Design review of a minibinder against a Bifidobacterium acyltransferase

This site on a Bifidobacterium acyltransferase poses a problem of mixed chemistry. It is built largely from loops, with aliphatic and aromatic side chains lying among amides, charges and exposed backbone. A binder has to cover the nonpolar surface without leaving buried polar groups short of partners.

Target sequence: MMVGDSVTSGTSDFIRETFPNGYIDGKPNRQMPEAEGIYRTDVAAGHQGSVVIFGLGTNGIIENEQEVQKLIDTTGGKPTFFVTIRMPYPWQETNNNKMLRAAAAKNPNVGIIDWHGYSEGHSEYFGEDGIHPGITGAEAYATMLRQAICGR

Starting binder, 85 residues: LPKEIIKIVKQKYFFGNGIYVLRLNTNDGSYYELQYPEEPKKIYVLVYSPDRGHPKMYEFPANIKNAKQFIKKALELWKKAVQLQ

Here is the predicted structure of the unmutated complex.
Amino acid sequence: MMVGDSVTSGTSDFIRETFPNGYIDGKPNRQMPEAEGIYRTDVAAGHQGSVVIFGLGTNGIIENEQEVQKLIDTTGGKPTFFVTIRMPYPWQETNNNKMLRAAAAKNPNVGIIDWHGYSEGHSEYFGEDGIHPGITGAEAYATMLRQAICGR
Amino acid sequence: LPKEIIKIVKQKYFFGNGIYVLRLNTNDGSYYELQYPEEPKKIYVLVYSPDRGHPKMYEFPANIKNAKQFIKKALELWKKAVQLQ
């Protein structure tokens, strides 16, 4: 199961090709504090998978590690992954990725899927805003997720 | 909605990792986040509209020294950002 923002919804077709039995809940303008309620609703609807992926952090500043920790606690110890962000606003990029990495480091069931690193030097992955992937970037994003979850 | 009717229905200030942040929700369903990272010396206004799939961003020069100055200037610049839309 994946919960995310516009990056998730914009790449969802390629993600579905990679994970045909996976559930993807992506919507523009989502922020980290909203994810707890969305996750609970999706689980209640029977969409709980073996792993959870959160693709959040492109729509504002993550205030503190507790916003991320609350979401981690909601997953109840299930294998959980946060996807790092890449954007042309280094203060938001650095702050939010730091918050994600710090929370993951404190929780043994939580890992990082490093889109920030995977997309380094690849301006061709992004549209004009430097945030949302185009076709090449969406393929790369889905490949990154497959490698992280499936090891190939 | 006409711009003169747009009003703040919720606001939240915080300071996180050297970044001053003011969040505003408005009565038209829009969401604004005003960010001051101290370098560059600018306030960035991110505008998220329910009718758009992508945000807009405006930049304004600013030299902010504390939270009081930030909140006052951010609210002034929010009004300018509303007029620019």
């Amino acid at each position: 199961m994946m919960v995310g923002d516009s990056v998730t919804s914009g790449t969802s077709d390629f993600i579905r090709e990679t994970f045909p039995n996976g559930y993807i809940d992506g919507k523009p303008n989502r922020q980290m504090p909203e994810a707890e309620g969305i996750y609970r609703t999706d689980v209640a609807a029977g969409h709980q998978g073996s792993v959870v992926i959160f693709g959040l952090g492109t729509n504002g500043i993550i205030e503190n590690e507790q916003e991320v920790q609350k979401l981690i606690d909601t997953t109840g110890g299930k294998p959980t992954f946060f996807v790092t962000i890449r954007m042309p606003y280094p203060w938001q990029e650095t702050n939010n990725n730091k918050m994600l990495r710090a929370a993951a480091a404190k929780n043994p069931n939580v890992g990082i899927i490093d889109w920030h690193g995977y997309s380094e030097g690849h301006s061709e992955y992004f549209g004009e805003d430097g945030i949302h992937p185009g076709i090449t970037g969406a393929e790369a994003y889905a490949t990154m997720l497959r490698q992280a979850i499936c090891g190939r | 909605l006409p711009k003169e009717i747009i009003k703040i229905v919720k606001q939240k200030y915080f300071f996180g990792n050297g970044i001053y942040v003011l969040r505003l929700n408005t009565n038209d369903g829009s969401y604004y986040e005003l960010q001051y990272p101290e370098e560059p010396k600018k306030i960035y206004v991110l505008v998220y509209s329910p009718d758009r799939g992508h945000p807009k961003m405006y930049e304004f020069p600013a030299n902010i020294k504390n939270a009081k100055q930030f909140i006052k200037k951010a609210l002034e610049l929010w009004k300018k950002a509303v007029q620019l839309q």

All structures and binding effects described here are computed predictions, and none has been measured.

The binder meets the target with beta strands and their connecting loops, covering target Ile61 and Trp91 and reaching out to target Asn29, Glu63, Tyr89 and Asn95. Each trial is compared with the parent sequence, meaning the best design up to that point.

Trial 1, P37K+Y48F, is strongly disfavored by the calculation. In the parent sequence, loop residue Pro37 rests against target Trp91, and Tyr48 on strand 4 lies against target Asn29 and Asn59. The variant cannot be placed reliably, so the effects of losing the proline ring and the tyrosine hydroxyl remain unresolved.

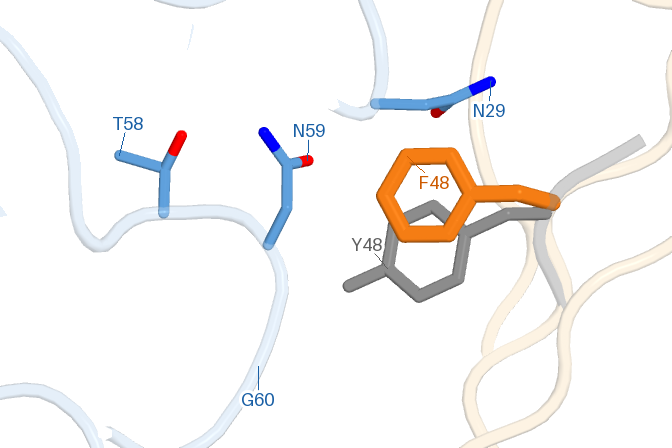
Y48F, overlaid on the parent pose near target Asn29, Thr58, Asn59 and Gly60, with the old side chain gray, the new one orange and target residues blue. Here and below, any dashes link polar atoms that lie close in one sampled model; a bond that most other predictions lack is treated as absent in the text.

Trial 2, N17F+P37W, ranks far lower. Phenylalanine cannot make the side-chain hydrogen bond that binder Asn17 offers target Asn95, and tryptophan puts a bulky ring where proline meets target Trp91. Either change could explain why no dependable binding mode emerges.

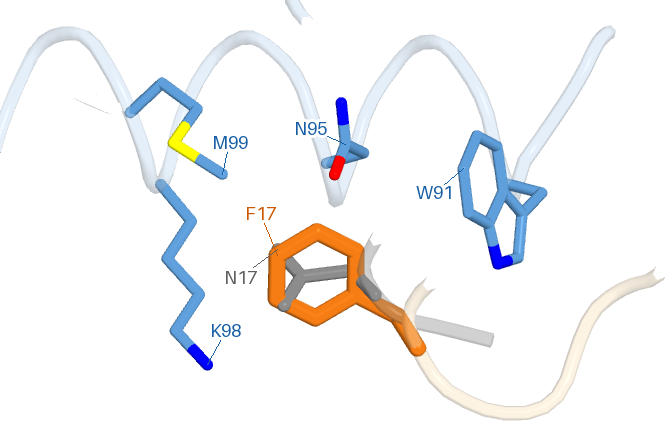
N17F beside target Trp91, Asn95, Lys98 and Met99.

With L46F in trial 3, the modelled interface improves. Leu46 on binder strand 4 only grazes target Gln92, whereas phenylalanine packs against target Tyr89, as binder Tyr44 now does too. The larger ring probably completes a small aromatic cluster. L46F is carried forward.

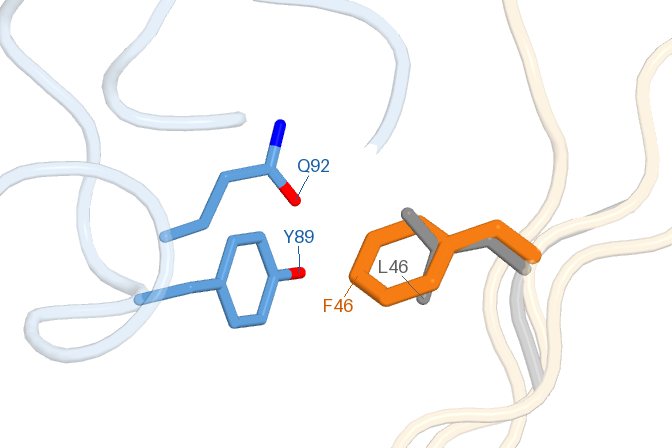
L46F with target Tyr89 and Gln92.

Trial 4, R52I, leaves the ranking essentially unchanged and is not kept. Both side chains merely brush target Asn29 from a binder loop, which suggests that the charge contributes little.

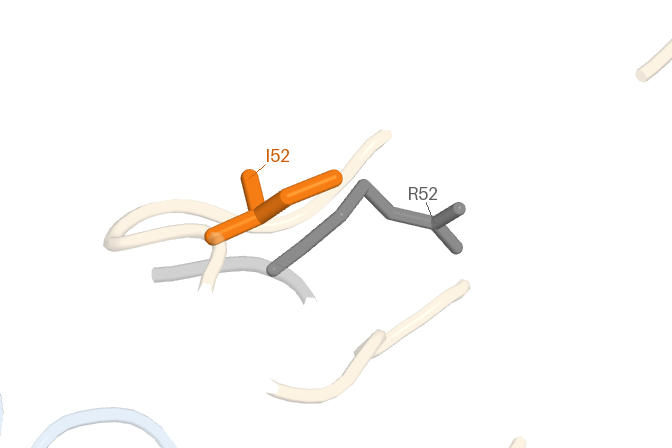
R52I, with no target residue near enough to draw.

Trial 5, Q35S, is disfavored by the calculation. Gln35 on binder strand 3 lies against target Ile61 and hydrogen-bonds to target Trp91 and Gln92. Serine seems too short for either job. Binder Tyr44 also leaves target Tyr89, and a new salt bridge from binder Arg23 to target Glu67 does not compensate.

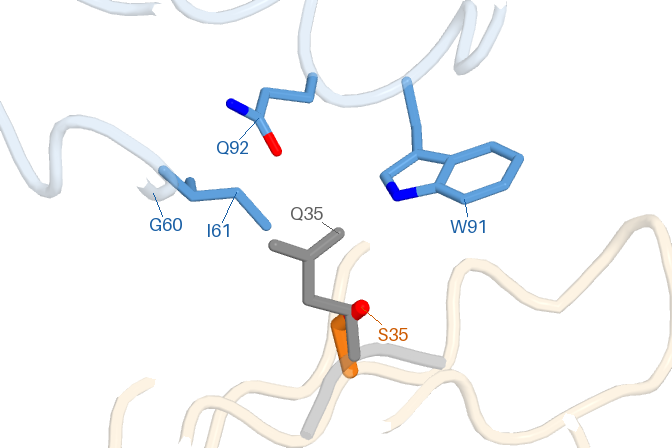
Q35S among target Gly60, Ile61, Trp91 and Gln92.

In trial 6, K12A+F46E, the modelled interface deteriorates. Alanine on strand 1 removes the salt bridge to target Glu63, while glutamate gives up the packing on target Tyr89 for glancing contacts. Binder Ile19 also loses target Ile61. The cost cannot be divided between the changes.

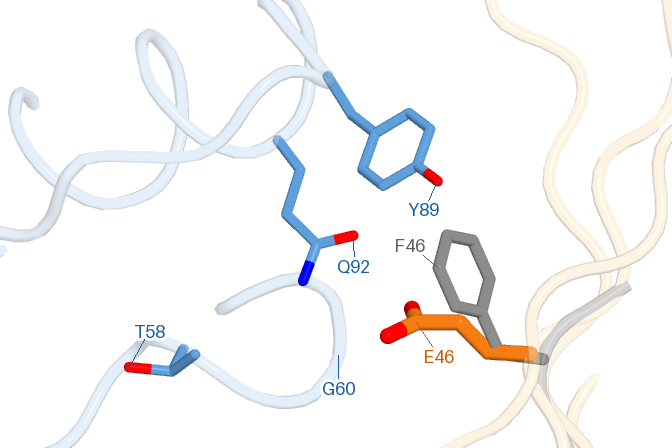
F46E near target Thr58, Gly60, Tyr89 and Gln92.

Trial 7, P37W+H54T, ranks far lower, with no trustworthy placement on the target. Binder loop residue His54 has no persistent contact in the parent sequence, so suspicion falls on replacing the proline next to target Trp91, although that change is not isolated.

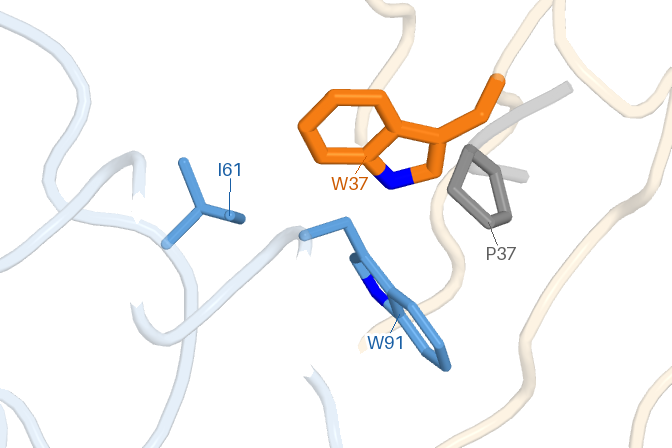
P37W beside target Ile61 and Trp91.

Trial 8, R23M, ranks lower. Arg23 on binder strand 2 donates a hydrogen bond to the backbone of target Ile61. Methionine has no side-chain donor and settles against target Glu63. Binder Ile19 and Val21 lose target Ile61, and binder Pro40 loses target Trp91, suggesting that arginine helps seat the sheet.

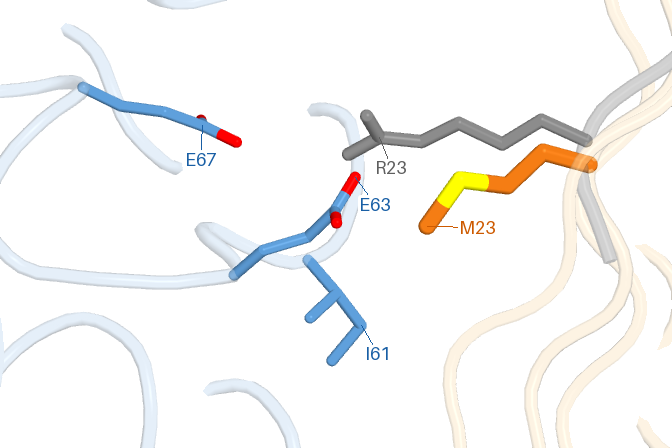
R23M with target Ile61, Glu63 and Glu67.

The calculation strongly disfavors trial 9, K12R+H54Y, and finds no reliable complex. Arginine could in principle preserve the salt bridge from binder Lys12 to target Glu63, and binder His54 has no stable contact to lose. The contacts do not explain this result.

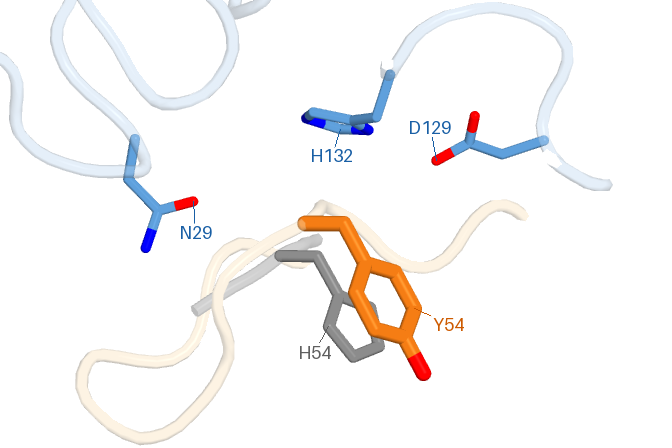
H54Y near target Asn29, Asp129 and His132.

Under R23Q+Q35V, trial 10, the modelled interface deteriorates. Binder Gln23 keeps the bond to the target Ile61 backbone. Binder Val35 still touches that isoleucine but cannot hydrogen-bond to target Trp91 or Gln92, a plausible cost given trial 5. Binder Ile19, Pro40 and Tyr44 lose some packing, although binder Lys12 gains a salt bridge to target Glu67.

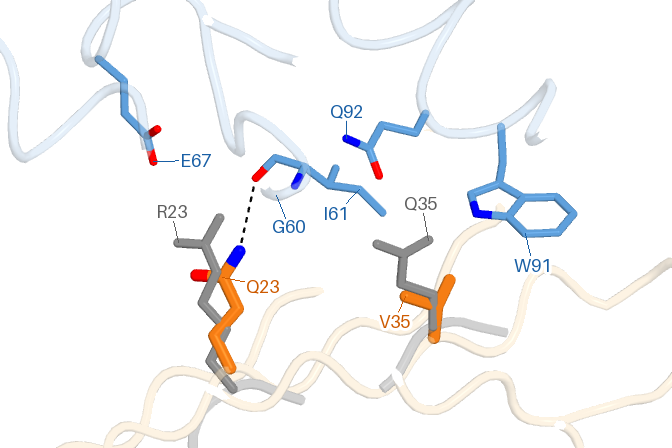
R23Q+Q35V with target Gly60, Ile61, Glu67, Trp91 and Gln92.

Trial 11, G16A, is favored by the calculation. Glycine on binder strand 1 makes no lasting contact, while the added methyl group meets target Glu63 and may also stiffen the backbone. Binder Tyr31 gains packing and a hydrogen bond to the backbone at target Asn29, though binder Tyr44 slips off target Tyr89. G16A joins the parent sequence.

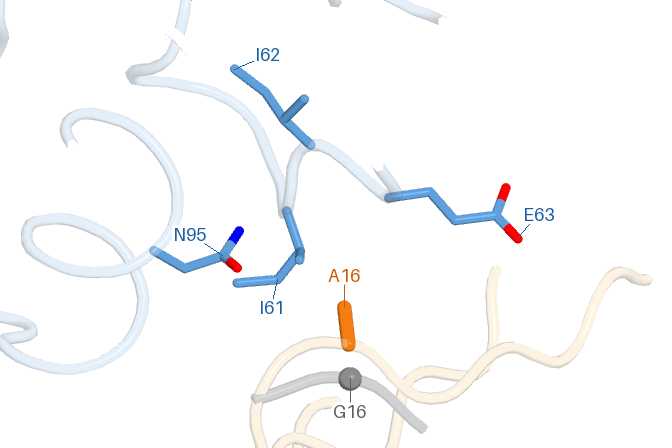
G16A near target Ile61, Ile62, Glu63 and Asn95.

Trial 12, I19V+F46L, ranks lower. Ile19 on binder strand 2 spans target Ile61, Trp91 and Asn95, but valine, one carbon smaller, reaches only the tryptophan. Restoring binder Leu46 also forfeits its contact with target Tyr89, so both changes probably contribute.

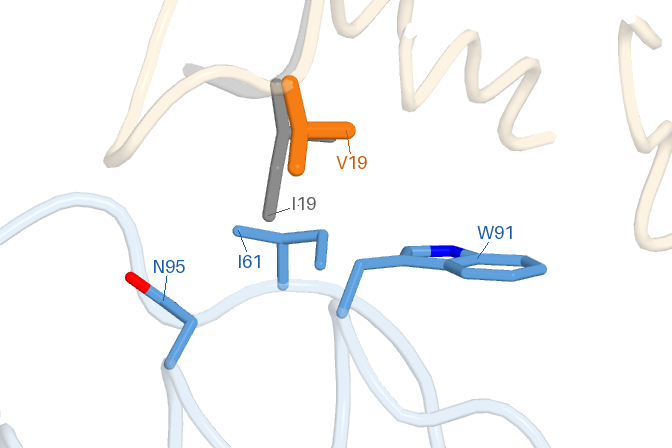
I19V facing target Ile61, Trp91 and Asn95.

With I19S in trial 13, the modelled interface deteriorates sharply. Serine hardly reaches target Ile61 and Trp91. Hydrogen bonds from binder Asn17 to target Asn95 and from binder Glu33 to target Gln31 also disappear. This position appears to need enough nonpolar bulk to bridge the target's hydrophobic side chains.

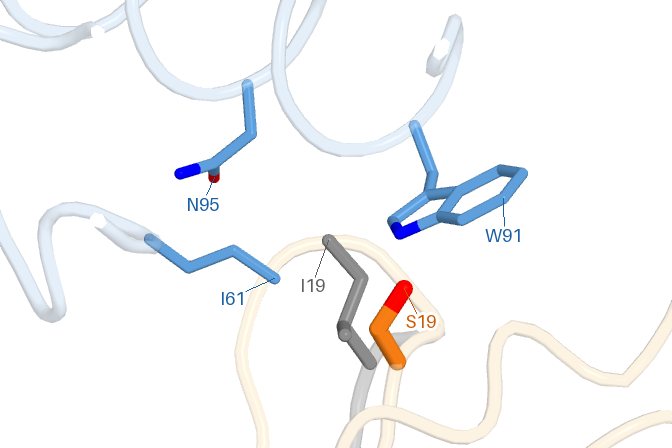
I19S facing target Ile61, Trp91 and Asn95.

Trial 14, G53S+M57V, ranks higher. Serine turns a marginal loop contact into packing on target Pro28. Valine on strand 5 holds target Tyr89 as methionine does, and binder Tyr44 regains that ring. The added packing or valine's preference for strands could be responsible, and both changes are retained.

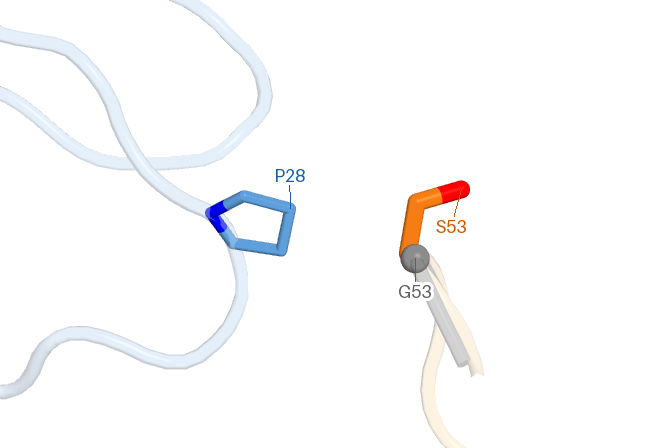
G53S beside target Pro28.

Trial 15, F14K+P37H, is heavily disfavored by the calculation and yields no credible pose. Phe14 on binder strand 1 covers target Ile61 and Glu63. Lysine might complement the glutamate but is a poor substitute over the isoleucine. The simultaneous loss of proline beside target Trp91 prevents a clean attribution.

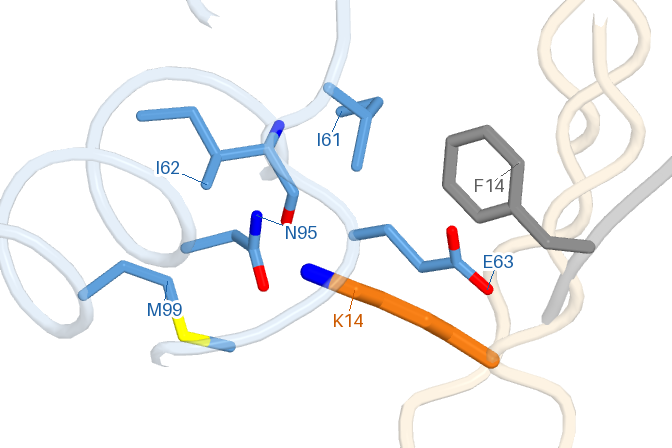
F14K, overlaid on the parent pose near target Ile61, Ile62, Glu63, Asn95 and Met99.

In trial 16, I5D+N17S, the modelled interface improves. Binder Ser17 keeps the loop's hydrogen bond to target Asn95, packs against it and also bonds to target Lys98, while binder His54 loses a hydrogen bond to target His132. Binder position 5, in a loop, has no consistent contact before or after. Serine is therefore the likelier cause, though untested alone. Both changes are carried forward.

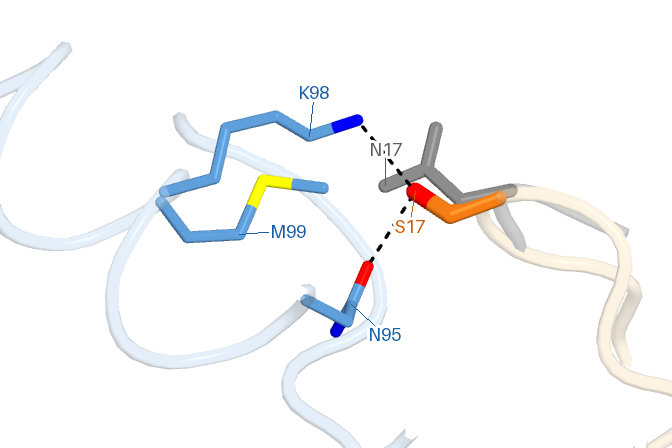
N17S with target Asn95, Lys98 and Met99.

Trial 17, V21L, ranks far lower. Either side chain touches target Ile61 from strand 2, but with leucine, binder Phe14, Ala16 and Ser17 lose target Ile61, Glu63 and Lys98, respectively. New hydrogen bonds from binder Tyr31 and Tyr48 do not offset this. The longer side chain may wedge the edge of the sheet away.

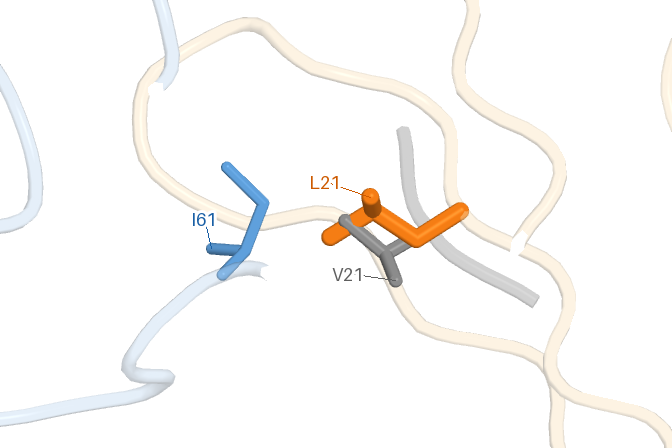
V21L against target Ile61.

The best design is that of trial 16, which carries I5D+G16A+N17S+L46F+G53S+M57V. It ranks far above the start, and its interface is predicted with confidence.

Final sequence: LPKEDIKIVKQKYFFASGIYVLRLNTNDGSYYELQYPEEPKKIYVFVYSPDRSHPKVYEFPANIKNAKQFIKKALELWKKAVQLQ

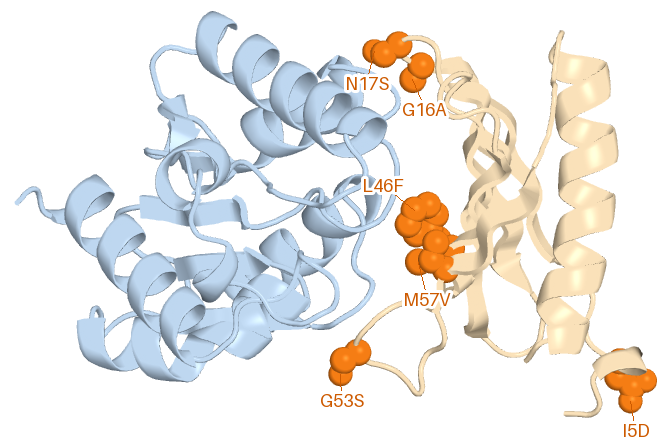
The final complex, with the target pale blue, the binder pale orange and side chains that differ from the start as orange spheres.

The predictions favor a closely fitted nonpolar surface over target Ile61 and Trp91, supplied by binder Phe14, Ile19, Val21, Pro37 and Pro40. Fit appears to matter in both directions, since a small polar residue at 19 and a larger aliphatic one at 21 are each strongly disfavored. Replacing binder Pro37 is best avoided, though that evidence comes only from paired changes, as it does for binder Phe14 and for the salt bridge from binder Lys12 to target Glu63.

Around this core, the predictions favor long polar side chains on the binder: Arg23 for the target Ile61 backbone, and Gln35 for target Trp91 and Gln92. Shorter or nonpolar replacements rank lower. They also favor an aromatic ring at binder position 46 against target Tyr89, and small side chains at the rim: Ala16 against target Glu63 and, less certainly, Ser17 toward target Asn95 and Lys98 and Ser53 against target Pro28.